A lysine on one of the target's strands offers a binder both backbone to hydrogen-bond with and a long side chain to lie against. The target is a bacterial protein containing the C-terminal domain of the capsular polysaccharide assembling protein CapF, and the binder is a nanobody. All structures and binding effects here are model predictions, and experiments might show something different.

Target sequence: MLEILKPDFEFGDERGKLVQLVHEKYNQVNVIESKAGFKRGGHYHKINKECFYVVSGAFELILKKDNKEEIYNFKKGDMFLINEFVTHDFIYKEDTILVSLYTNGVELENGDKDIFKGE

Starting nanobody: QVQLVESGGGLVQAGDSLRLSCAASGRIPSSLLAGWFRQALGKEREFVAVIILSSGSTYYTDSVKGRFTISRDNAKNTVYLQMNSLKPEDTAVYYCARDGYSGDYSISEAAWYGYWGQGTQVTVSS

Here is the predicted structure of the unmutated complex.
């Protein structure tokens, strides 16, 4: 359902920090800002894997597929990948900034979105 | 039809404790959250507490933090609200609720909860 990742490279000193997330191609990149106390998601993707990096904040992630459920807690600096057909719900404990990467992009050629309501 | 049934309300003195229970009569598909809301006479229904059923993580409105504890027993399909150090301002009808929607919502907004109990009265006299 989910793969724990690490950024490809991190470097920090007195000036700050540089984080290189990936060196692979992704067709869509988002920055997502969410306030504490909100739930987001309740859907899955058919053709997209979605990679996430937590810039700041903390949340609980609930994943469902084929009557199986997995629960994760993520915070600043964490990185993970959600596979296809996995229903995902984010419950934000803190104001959170995520970077998300879609493998193929959410808009299909016909104008529909690769977003499907979970059960 | 799933029903939520609250119990444990009553009349108490300021400083007393009460424990509310909410039993669900069956499984609620897609439910992630169980919550307690309250409505004082002449006021809007307000958020009190919510628990994430799978993890046990909890969230509270500020006025009850440190005094109220939400908990659950998944085997019994039951959610509890332990209310300590009760104040007259806590006087209200208390409702348990379950979500049942996919999509995005505030966990503290009643509009997003699809399943509700009938309510139990809590009255705190000074």

Numbering runs sequentially along each chain, without an antibody scheme. The lysine is target K39, and the nanobody's CDR3 loop follows its strand from G37 to R40. CDR2 lies by target E60, I71 and I91, and CDR1 reaches I62 and D89.

## Variant 1: CDR2 and CDR3

In the binder, I52 rests on target I91, S55 hydrogen-bonds to E60 and touches I71, S102 meets K117, and the G103 backbone bonds to K39. What does I52P/S55T/S102R/G103S do?

Prediction: Binding is greatly reduced, with no reliable pose. Proline may distort CDR2, or arginine may repel target K117, but the causes cannot be separated.

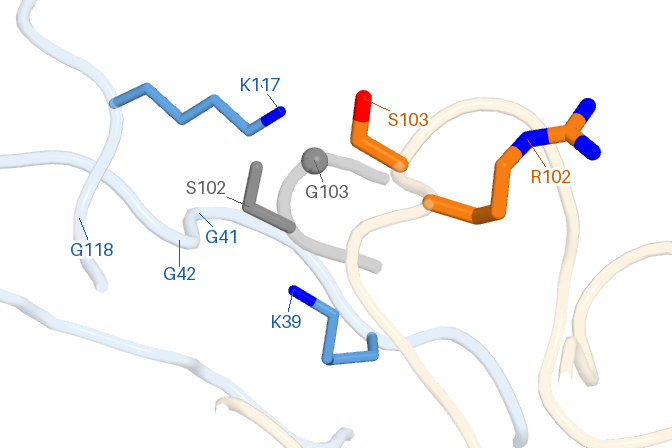
S102R/G103S is laid onto the earlier pose near target K39 and K117, with old side chains gray, new ones orange and target residues blue. The close-ups each come from a single predicted structure, whose polar contacts are dashed; a bond that most other predictions lack is treated as absent in the text.

## Variant 2: Positions 32 and 52

Binder L32 lies against target I62 and D89, and I52 against I91. How does L32P/I52V fare?

Prediction: Predicted binding is sharply reduced, and the nanobody has no clear placement. Proline removes a backbone NH and most of leucine's reach, though either replacement could be responsible.

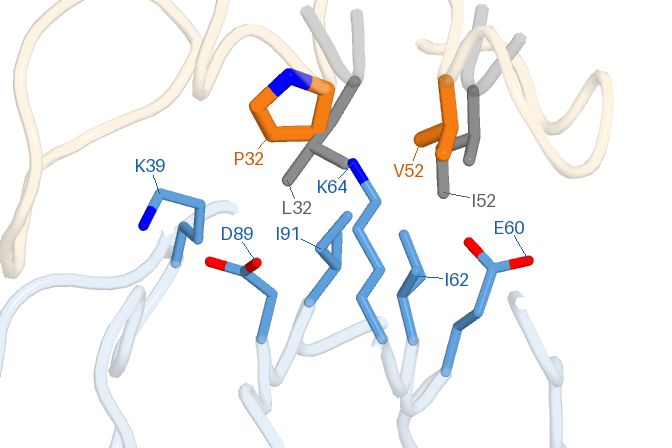
L32P/I52V is shown with target I62, D89 and I91.

## Variant 3: Position 57

Binder S57 hydrogen-bonds to target E60. Does S57T make a difference?

Prediction: Binding is essentially unchanged, so the starting design stays. Threonine keeps the bond, and its extra methyl apparently adds little.

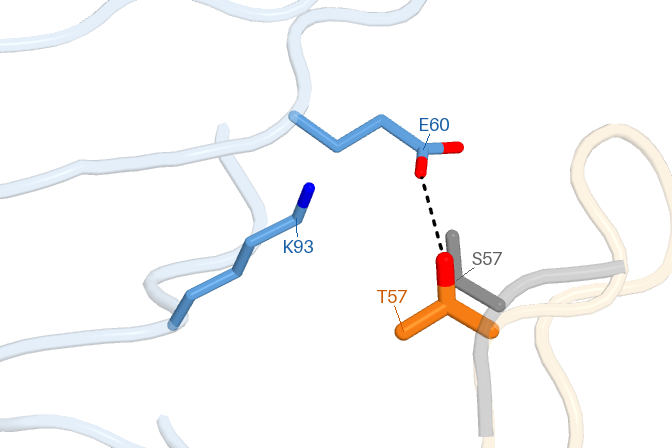
S57T is shown with target E60 and K93.

## Variant 4: Position 52

What happens with I52V alone, which trims a carbon from the binder side chain touching target I91?

Prediction: Predicted binding is improved, and this becomes the running best. Valine still touches I91, and binder L32 now reaches target K39, perhaps because the loops settle differently. This also points to L32P as the trouble in variant 2.

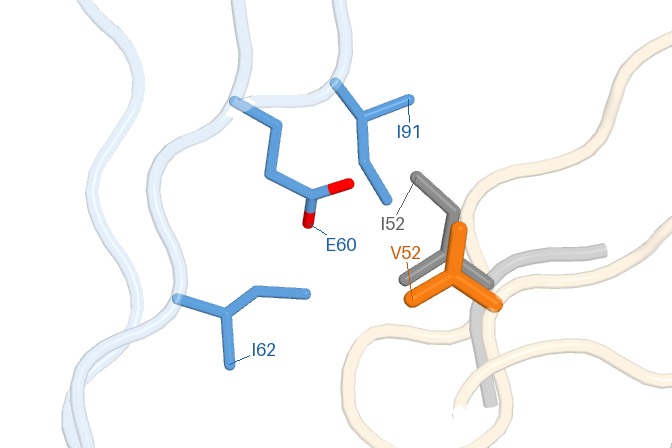
I52V is shown with target E60, I62 and I91.

## Variant 5: Position 54

Binder S54 only grazes target I62, E69 and I71. What comes of S54A?

Prediction: There is no real change in predicted binding, and serine stays. Alanine rests on I71, so the hydroxyl seems dispensable in this partly hydrophobic spot.

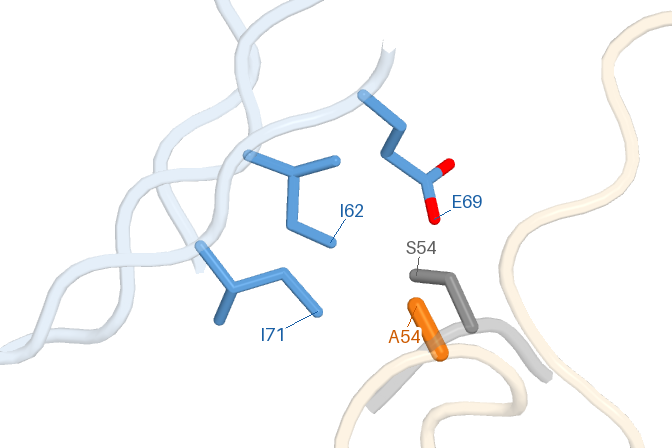
S54A is shown with target I62, E69 and I71.

## Variant 6: Position 32

Binder L32 now sits among target K39, I62, D89 and I91. How does the site respond to L32F?

Prediction: Binding is greatly reduced, and no dependable pose emerges. Phenylalanine is also hydrophobic, so shape is the likely problem: a rigid ring may not fit where leucine does.

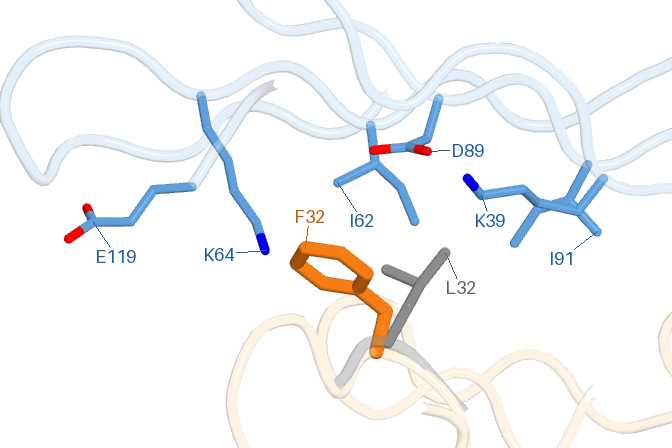
L32F is laid onto the earlier pose among target K39, I62, D89 and I91.

## Variant 7: Position 102

Binder S102 touches target K117 and bonds to K39 through its backbone. What does S102A change?

Prediction: Predicted binding holds about level, and the replacement is not kept. The backbone bond survives while the K117 contact disappears, suggesting that this contact contributes little.

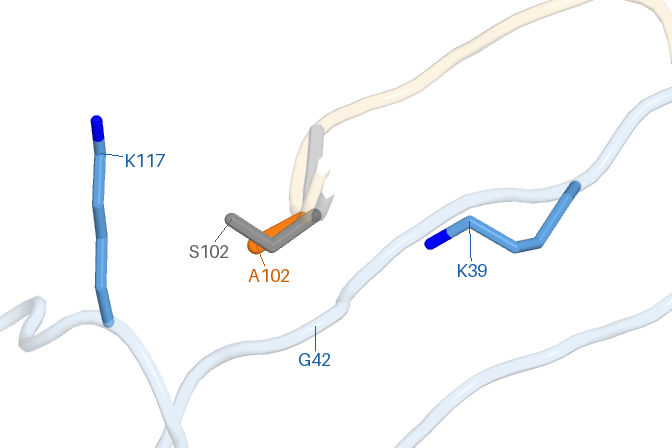
S102A is shown with target K39, G42 and K117.

## Variant 8: Positions 54, 103, 105 and 107

Binder S54 skims target I62, E69 and I71. The G103 and Y105 backbones bond to K39 and the I107 backbone to G37, with Y105 and I107 also leaning on those partners. What follows from S54K/G103Y/Y105E/I107T?

Prediction: Predicted binding is heavily reduced, leaving no trustworthy pose. Changing so much along the target strand may disturb the backbone pairing, but no single replacement can be blamed.

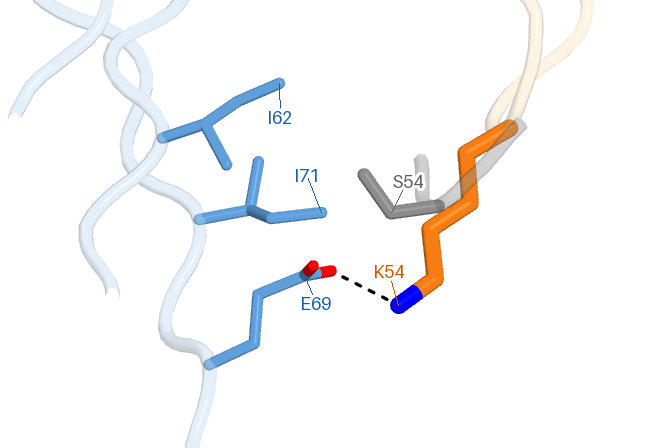
S54K is shown with target I62, E69 and I71.

## Variant 9: Positions 57 and 107

Binder S57 bonds to target E60, while I107 pairs with and covers G37. What do the charges of S57R/I107D bring?

Prediction: They bring greatly reduced binding and an uncertain pose. Aspartate may be a poor substitute for a hydrophobic contact, although arginine could also contribute.

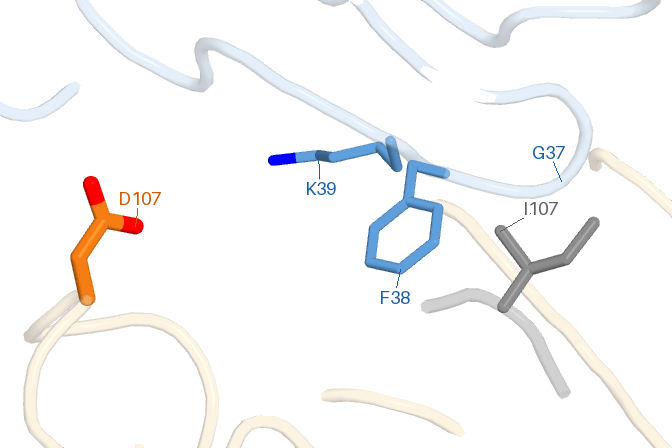
I107D is laid onto the earlier pose beside target G37, F38 and K39.

## Variant 10: Position 57

What does S57R do by itself, exchanging the binder serine that bonds to target E60 for a positive side chain?

Prediction: Predicted binding is reduced. Arginine loses the E60 bond and lies against target K93, where like charges probably repel. The drop is smaller than in variant 9, suggesting that I107D did additional harm.

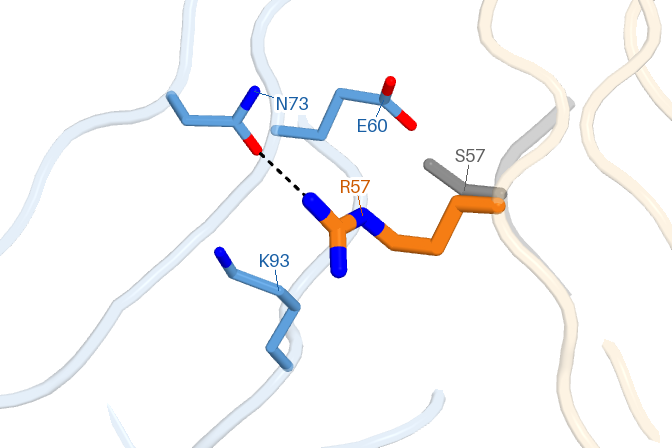
S57R is shown with target E60, N73 and K93.

## Variant 11: Positions 32 and 105

Binder L32 contacts target K39, I62, D89 and I91, and Y105 lies along K39, bonded backbone to backbone. Where does the more polar L32H/Y105Q lead?

Prediction: With no convincing pose, predicted binding is much reduced. Histidine may fit poorly, as phenylalanine seems to, and glutamine may cover the lysine less well. Their effects are not separated.

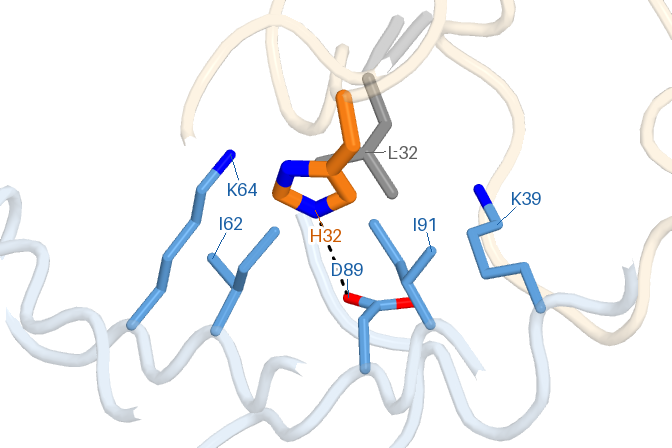
L32H is shown with target K39, I62, D89 and I91.

## Variant 12: Positions 54, 102, 103 and 106

Binder S54 brushes target I62, E69 and I71, the S102 and G103 backbones bond to K39, S102 also meets K117, and S106 touches F38. What is the effect of S54G/S102A/G103L/S106T?

Prediction: Binding is strongly reduced, and the pose is unresolved. S102A was neutral alone, so suspicion falls on the others, perhaps on leucine crowding the glycine's place.

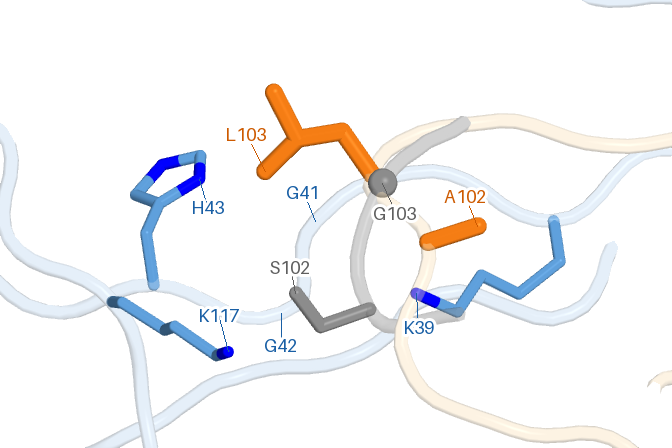
S102A/G103L is shown with target K39, G41, G42 and K117.

## Variant 13: Positions 102 and 103

Binder S102 and G103 both bond to target K39 through their backbones, and S102 touches K117. How does S102W/G103H compare?

Prediction: Predicted binding is reduced. Tryptophan rests on target H43 and K117 but loses the K39 bond, which H103 keeps. The added bulk may shift the loop, at a cost the new packing does not repay.

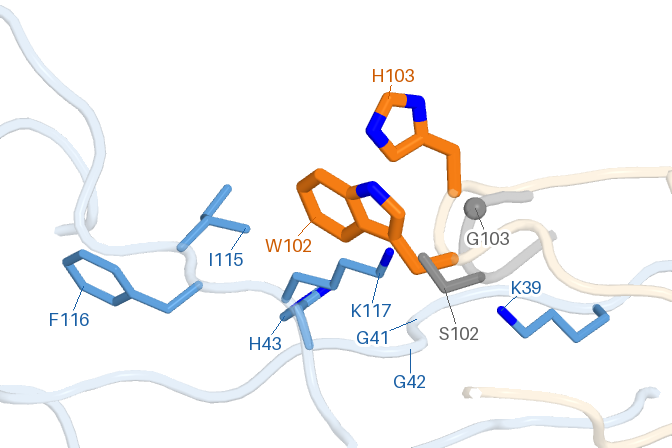
S102W/G103H is shown with target K39, H43 and K117.

## Variant 14: Positions 54 and 106

Binder S54 has only faint contact with target I62, E69 and I71, and S106 sits against F38. What results from S54P/S106R?

Prediction: Predicted binding is improved, and both replacements join I52V in the running best. Proline now packs against I62, E69 and I71, and arginine keeps the F38 contact. The proline ring may fill space that serine and alanine leave open, and arginine can lie well on an aromatic face, but neither is tested alone.

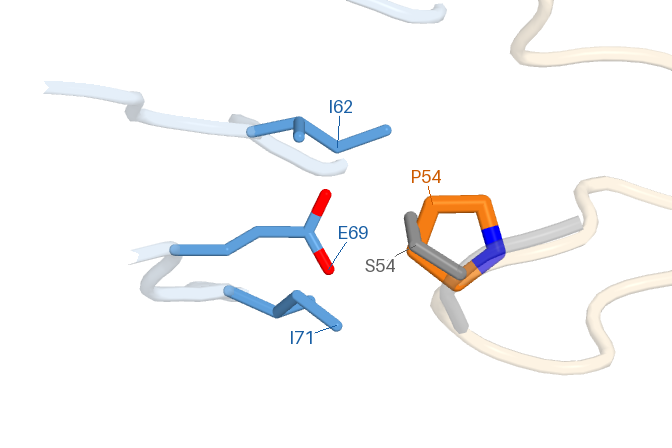
S54P is shown with target I62, E69 and I71.

## Variant 15: Positions 32, 58, 100 and 112

In the running best, binder L32 touches target I62 and D89, while T58, G100 and W112 make no consistent target contact. What does L32I/T58A/G100S/W112D do?

Prediction: The set gives improved predicted binding and is kept. I32 lies against K39 and D89, and the other replaced positions still lack steady contact. Binder S102 loses contact with target G42, while Y101 now packs against G42 and D89 and hydrogen-bonds to D89. CDR3 may have resettled, but the contacts do not reveal which replacement is responsible.

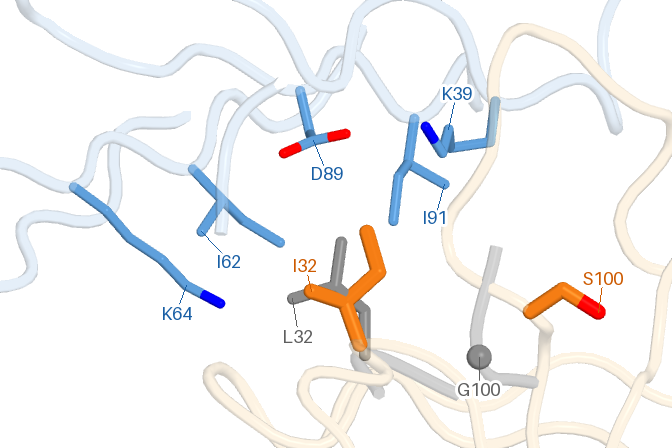
L32I/G100S is shown with target K39, I62, D89 and I91.

## What the target wants

The best design overall carries L32I/I52V/S54P/T58A/G100S/S106R/W112D. Its predicted binding is greatly improved over the start, and its interface is modelled with confidence.

Final nanobody: QVQLVESGGGLVQAGDSLRLSCAASGRIPSSILAGWFRQALGKEREFVAVIVLPSGSAYYTDSVKGRFTISRDNAKNTVYLQMNSLKPEDTAVYYCARDSYSGDYRISEAADYGYWGQGTQVTVSS

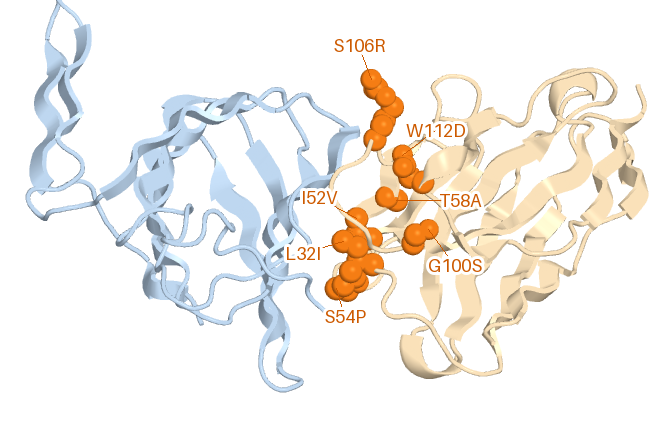
The final complex shows the target in pale blue and the binder in pale orange, with side chains that differ from the start as orange spheres.

The predictions favor a CDR3 that follows the target strand, with the G103 and Y105 backbones bonded to K39 and the I107 backbone to G37. Binder D104 forms a salt bridge with target R40, Y101 bonds to D89, and R106 lies on F38. Serine or alanine suits position 102. Every variant replacing G103, Y105 or I107 fares worse, though always alongside other replacements.

Elsewhere they favor compact nonpolar side chains on the binder: leucine or isoleucine at 32 by target D89, valine at 52 on I91, and proline at 54, tested only with R106, against I62 and I71. Target E60 takes hydrogen bonds from binder S55, S57 and Y59, with threonine also acceptable at 57.

They argue against a ring at binder position 32, arginine at 57 beside target K93, and bulky side chains together at 102 and 103.